Engineer: The target is the bacterial urease accessory protein UreE: MIVEEIQGNIAQLSQDEKNIHIEKVYLENSDLVKRIQRVTSDHGTEIGIRLSQPIDLQYGDILYRDDQNMIIIDVNSEDIIAIRPRTIKEMGEIAHQLGNRHLPAQFTDENEMLVQYDYLVEDLLKEQGIPYQREDRKVNQAFKHIGHSHD

The starting design is a 79-residue minibinder: GNMSPDEIAEEFVEYLIKYGGFDGEPYNLEEQFLEDGKEDDLKNALLVYIEDVAEDLEEYIEENMDEIVELAIEKLRER

Structure prediction before any mutation:
Amino acid sequence: MIVEEIQGNIAQLSQDEKNIHIEKVYLENSDLVKRIQRVTSDHGTEIGIRLSQPIDLQYGDILYRDDQNMIIIDVNSEDIIAIRPRTIKEMGEIAHQLGNRHLPAQFTDENEMLVQYDYLVEDLLKEQGIPYQREDRKVNQAFKHIGHSHD
Amino acid sequence: GNMSPDEIAEEFVEYLIKYGGFDGEPYNLEEQFLEDGKEDDLKNALLVYIEDVAEDLEEYIEENMDEIVELAIEKLRER
């Protein structure tokens, strides 16, 4: 089965619309930017993803849907650092430092800066006394490298 | 005849450019396939290409089934 288009996202569905059989394709964060890839669901369904649009995959994207079945993207938990600066100045300072290293990062509505685990980043945060936590987390969107334009 | 590995590689690269936007998506294709250690990702994408080609061929055959069968009967009778 070749999937050319994402059919929506599970976040846009009502609870009744989700009350059907759901198969999950578990991806690593690095797989979310792959528009051409062969994947297998947790029920053994093989799917060729070949997106016709320049979009990334994300958690909850619907690959296939009918009245009885749905196949969606899920993500594996990954080892991340959740940086929780105490002030806007502290956030600005750490974001600038890590940005100068070209590290992909995400920012949440909970005032967190998320980066993939790197012991050098952890050492830097310890040296500067910036609050952070290393944890396993399902990150819903791809970490993107800053060094290239996104038009 | 069979296509050579070189001919398949050329068609596969055209397929990657068509659907991957290599010149319009520099982080996507270059990061996916050209960095060190990405050979398995390229092999994985090749499997998608093979499946796509096979599905296109099946669809074409199904759409033209009667004509193909009629021609095959004709060719068998000529032997």

Where does it sit?

Analyst: Against target strand residues I36, Q37, R38, G48 and R50, and the loop residues M1, I2 and K34. Binder helices 1 and 3 supply most contacts. All structures and binding outcomes here are computational predictions, not measurements.

Engineer: The first trial pairs G20Q with N28D. Binder G20, in helix 1, grazes target I36, while loop residue N28 has no stable contact.

Analyst: Predicted affinity rises, and this becomes the incumbent, the design that later substitutions build on. Q20 lies against target R35 and hydrogen-bonds to the backbone of V33 and R35, while D28 only brushes H150. Glutamine looks the likelier contributor, but this trial cannot separate them.

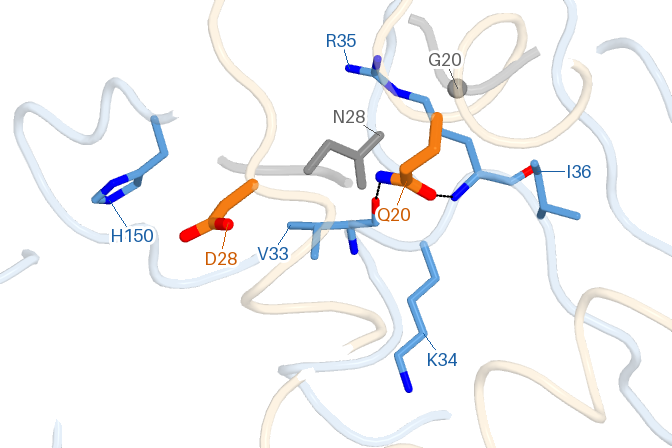
G20Q and N28D near target V33, R35 and H150, with old side chains gray, new ones orange and target residues blue. Here and below, any dashes link polar atoms that lie close in one sampled model; the text counts only contacts that most of the models share.

Engineer: What if Q20G removes that backbone-bonding side chain, leaving D28?

Analyst: Predicted affinity falls. G20 only skims target R35 and I36, and binder E55 loses contact with target I2. This isolates a benefit from Q20, probably its amide pairing with exposed backbone, so it stays.

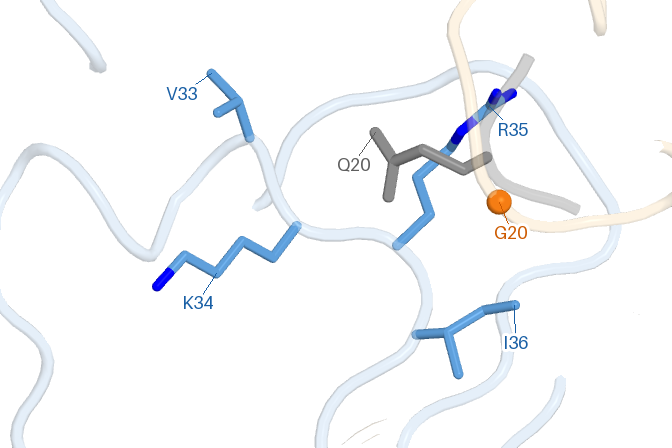
Q20G beside target V33, R35 and I36.

Engineer: Q20L replaces the same glutamine, alongside D23Q at a loop position with no lasting target contact.

Analyst: Predicted affinity is far lower, and no reliable bound arrangement emerges. Leucine's side chain cannot hydrogen-bond, a plausible cause, though D23Q may contribute.

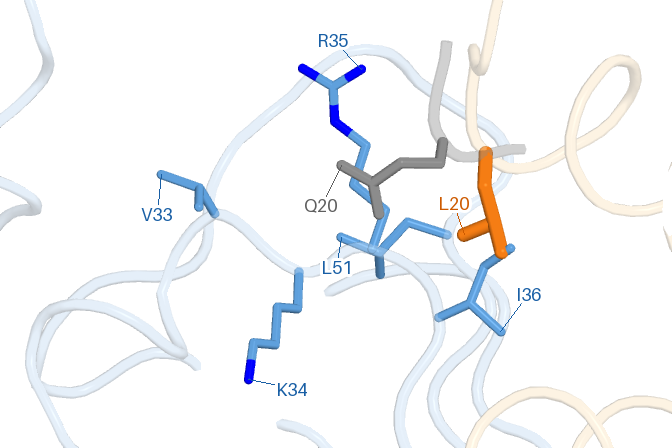
Q20L overlaid on the earlier pose, near target V33, R35 and I36.

Engineer: In helix 2, Q32 lightly touches target S30, V33 and K34. What does Q32T do?

Analyst: It is expected to enhance affinity and joins the incumbent. T32 settles against K34, and binder Y19 gains contact with target S52. The short, branched threonine may fit K34 better, although binder D41 also comes near the like-charged target D31.

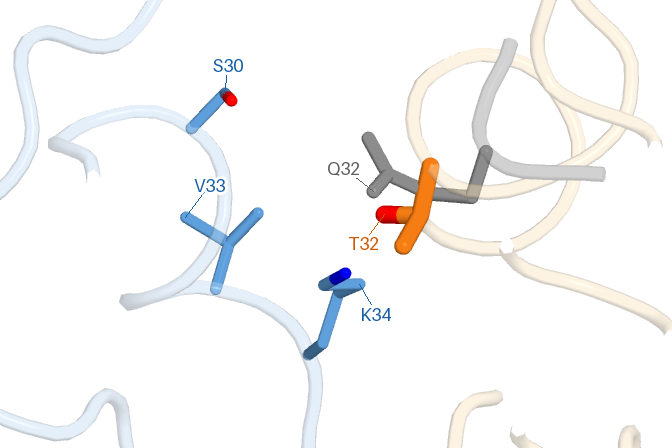
Q32T beside target S30, V33 and K34.

Engineer: Next come Y19L and E31Y. Y19, in helix 1, contacts target I36, R50 and S52 and hydrogen-bonds to R50. E31, in helix 2, hydrogen-bonds to target H148.

Analyst: The calculation strongly disfavors the pair. L19 retains only I36, while Y31 rests against H145 and H148 without the hydrogen bond. Lost reach and polar bonding could explain it, but neither substitution can be singled out.

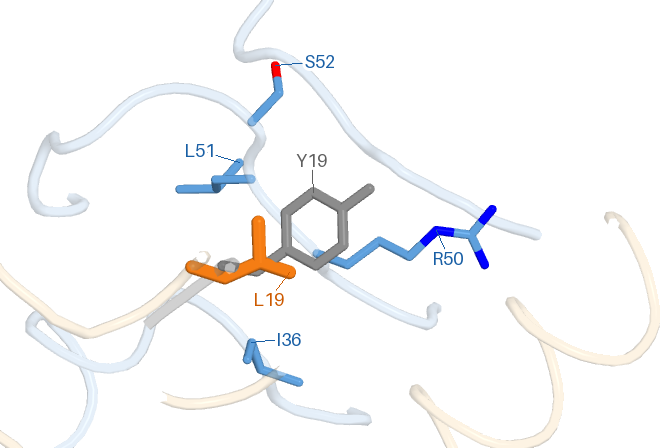
Y19L with target I36, R50 and S52.

Engineer: E25R reverses a charge in a binder loop, where the glutamate has no persistent target partner.

Analyst: Predicted affinity is essentially unchanged, so the incumbent stands. R25 grazes target D151, and binder E31 loses its bond to H148. The new charge pairing is perhaps too glancing to help.

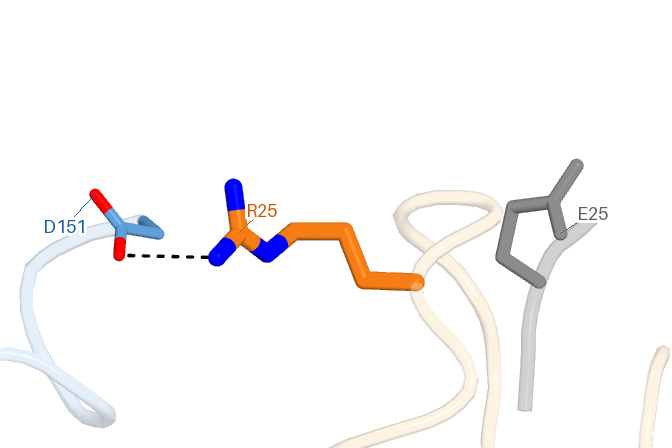
E25R near target D151.

Engineer: What about T32F with A45M? T32 lies against target K34, and A45, in helix 3, against target I36.

Analyst: Predicted affinity falls sharply, and the binder cannot be placed with confidence. Both substitutions add bulk at existing contacts, so either might crowd the interface.

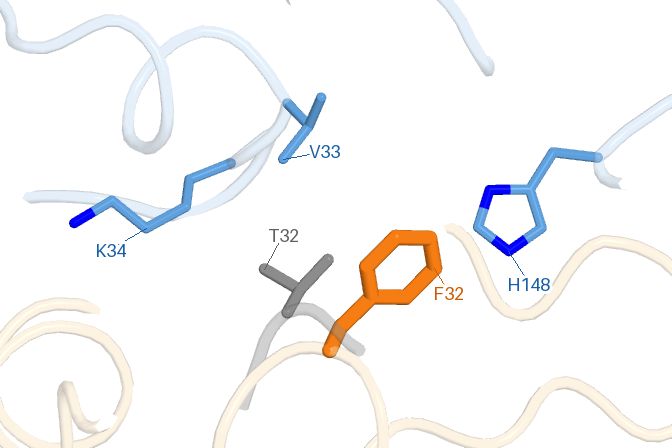
T32F overlaid on the earlier pose, near target V33, K34 and H148.

Engineer: And A45N alone, at that I36 contact?

Analyst: It is computed to be highly unfavorable, again without a dependable pose. A larger, polar amide probably suits the space beside the hydrophobic isoleucine less well than alanine's methyl group.

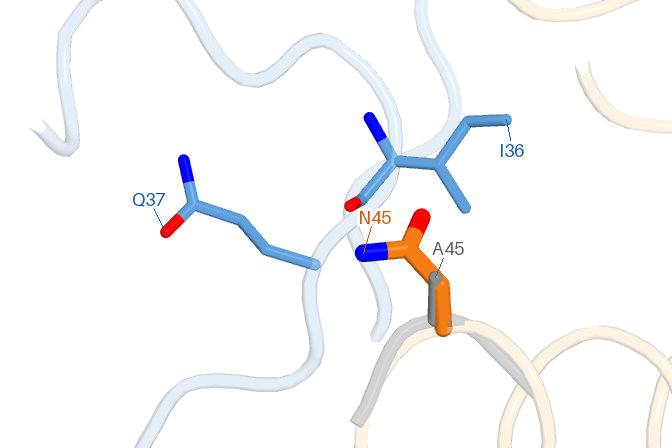
A45N overlaid on the earlier pose, beside target I36 and Q37.

Engineer: Q20H puts a different polar residue where glutamine bonds to the backbone of target V33 and R35.

Analyst: Predicted affinity is much lower, and the binding geometry is uncertain. Histidine can hydrogen-bond, but its rigid ring presumably cannot position a donor and acceptor as glutamine does.

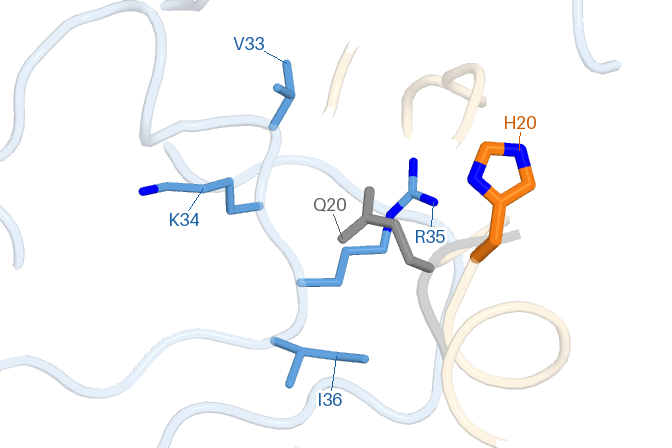
Q20H overlaid on the earlier pose, near target V33 and R35.

Engineer: Q20V and E31S together replace that glutamine and the glutamate bonded to target H148.

Analyst: They are expected to reduce affinity greatly, with no trustworthy pose to inspect. Valine lacks the amide and serine may be too short to reach H148, but their shares of the loss are unknown.

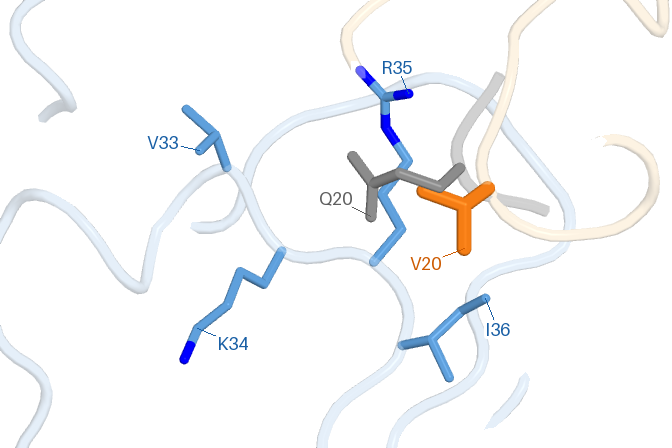
Q20V overlaid on the earlier pose, near target V33 and R35.

Engineer: In helix 3, E51 hydrogen-bonds to the backbone of target M1 and touches I2. How does E51F fare?

Analyst: Predicted affinity falls steeply. F51 contacts M1 and I2 but makes no hydrogen bond, and binder D52 trades packing against I2 for R50. Nonpolar contact apparently cannot replace a carboxylate at the target's amino terminus.

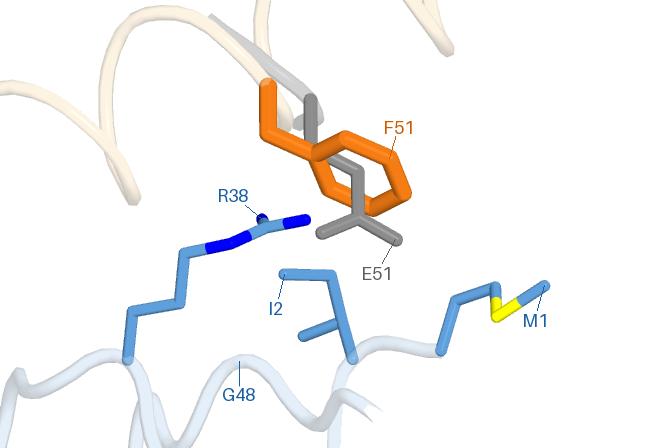
E51F with target M1, I2 and R38.

Engineer: L47, on the same helix, leans against target R38. The substitution is L47R.

Analyst: It is strongly disfavored by the calculation, which yields no convincing complex. Leucine can lie along arginine's hydrocarbon stem, whereas a second positive charge would likely be repelled.

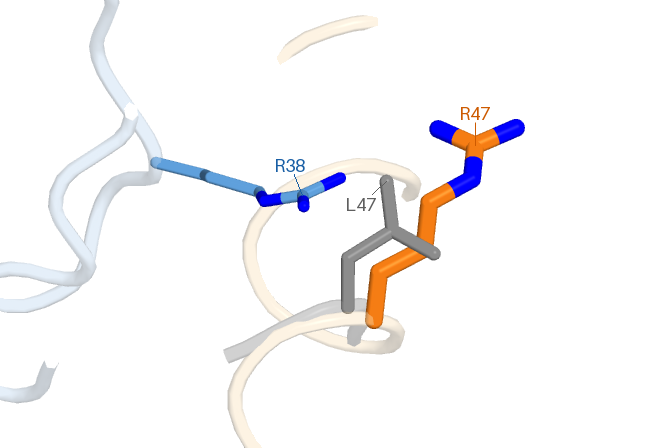
L47R overlaid on the earlier pose, beside target R38.

Engineer: N44, also in helix 3, contacts target Q37 and R38 and hydrogen-bonds to the R38 backbone. What happens with N44D?

Analyst: Predicted affinity is lower, so N44 stays. D44 keeps only a faint contact with R38, though binder V48 gains target R50. Aspartate lacks the amide's hydrogen donor, which may explain the lost backbone bond.

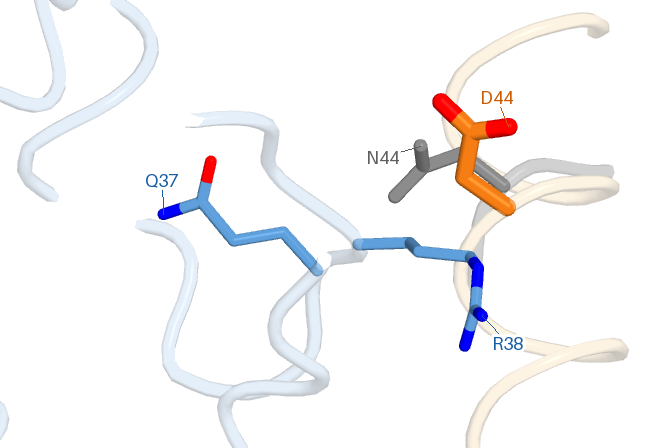
N44D beside target Q37 and R38.

Engineer: E31G removes the side chain that bonds to target H148.

Analyst: That is computed to be very unfavorable. G31 makes no sustained target contact. Besides losing the bond, flexible glycine may loosen helix 2, which would help explain why losing the same bond with E25R has little effect.

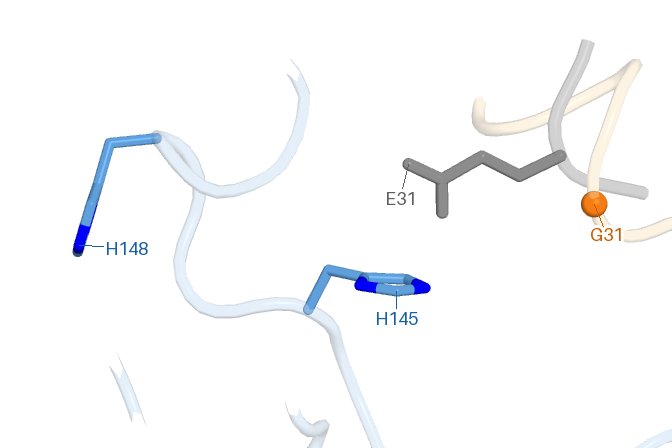
E31G near target H145 and H148.

Engineer: Y60P changes a helix 4 residue that has no regular contact with the target.

Analyst: Predicted affinity is far higher, and P60 enters the incumbent. It has no regular target contact either. Binder D41 is no longer close to target D31, which may ease repulsion, but the contacts do not readily explain so large a gain. Proline might act indirectly by reshaping the binder.

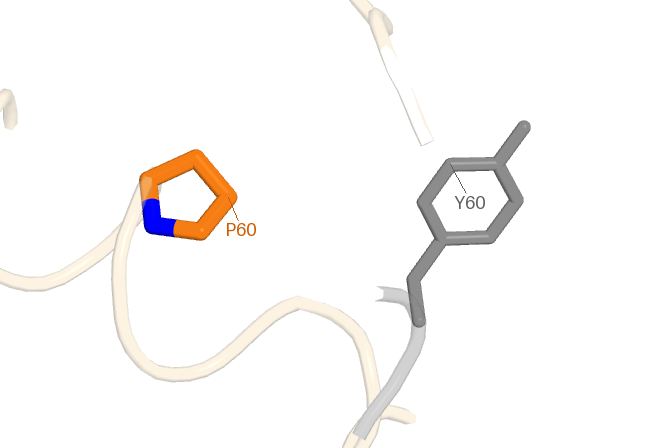
Y60P, with the old binder overlaid on the new pose and no target residue near enough to draw.

Engineer: In this incumbent, Y19 touches target I36, R50 and S52, without a hydrogen bond. What about Y19W?

Analyst: Predicted affinity falls a long way. W19 keeps those contacts and adds L51, but binder D52 loses target I2, and binder D41 again approaches target D31. The larger ring may shift the rest of the interface.

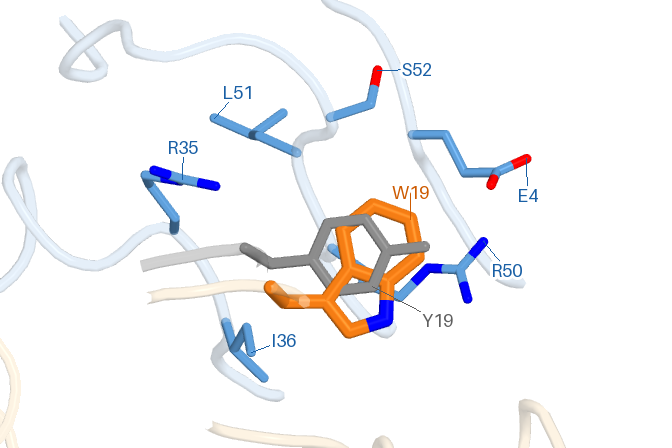
Y19W among target I36, R50, L51 and S52.

Engineer: Now E31R with E51L. E31 bonds to target H148, while E51 bonds to the M1 backbone, touches I2 and here forms a salt bridge with target R38.

Analyst: The pair is expected to reduce affinity severely. R31 merely brushes H145, and L51 keeps only I2. Binder F22 gains target R35, S52 and Q53, which apparently cannot make up for the lost polar bonds. Either substitution could dominate.

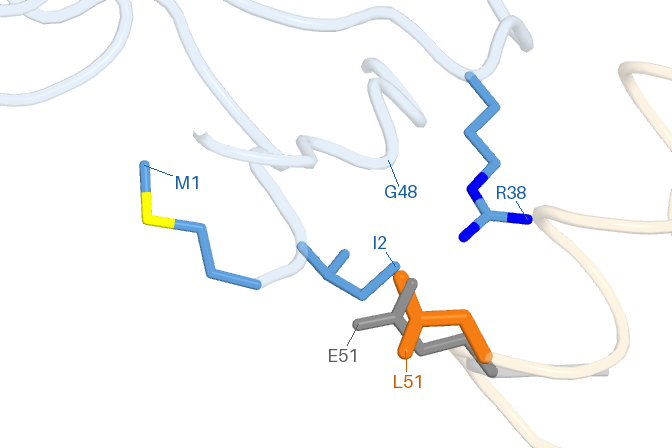
E51L with target M1, I2 and R38.

Engineer: N44D returns, now alongside P60. N44 still contacts target Q37 and R38 and bonds to the R38 backbone.

Analyst: Predicted affinity stays about level, and the incumbent keeps N44. D44 again only grazes R38, while binder V48 gains target G48. The amide's value seems to depend on the surrounding design, for reasons the contacts leave unclear.

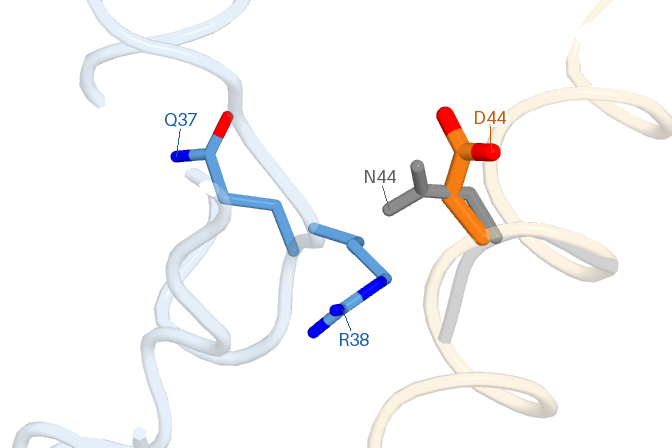
N44D next to target Q37 and R38.

Engineer: Which design comes out best overall?

Analyst: The one carrying G20Q, N28D, Q32T and Y60P, with a confidently modelled interface and far higher predicted affinity than the start: GNMSPDEIAEEFVEYLIKYQGFDGEPYDLEETFLEDGKEDDLKNALLVYIEDVAEDLEEPIEENMDEIVELAIEKLRER

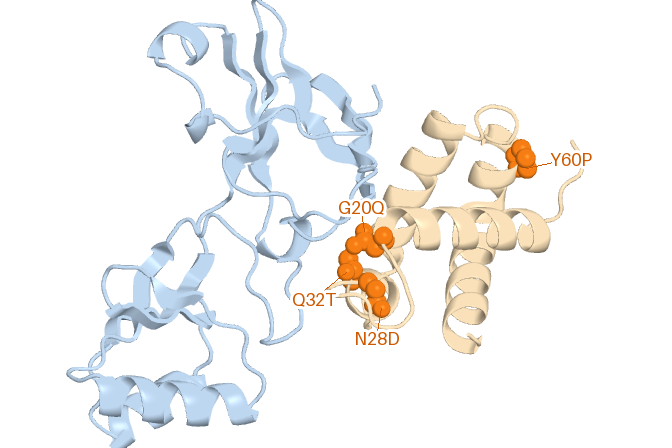
The final complex, with the target pale blue, the binder pale orange and side chains that differ from the start as orange spheres.

Engineer: So what does this target want from a binder?

Analyst: The predictions favor a close-fitting patch around target I36, formed by binder Y15, Y19, A45 and V48. They prefer tyrosine at 19, a small nonpolar side chain at 45, leucine at 47 against target R38, and compact threonine at 32 against target K34.

Around that patch they favor specific polar partners: glutamine at 20 for the backbone of target V33 and R35, glutamate at 31 for H148, and glutamate at 51 for M1 and R38. Asparagine at 44 helps in one background only. Binder D41 and D52 form salt bridges with target K34 and R50, though like Y15 and V48 they are untested. Proline at 60 is favored without a clear explanation.

The predictions argue against replacing Q20, stripping the acids from 31 or 51, enlarging 19 or 45, and putting a positive charge at 47. As W19 shows, touching more of the target need not raise predicted affinity.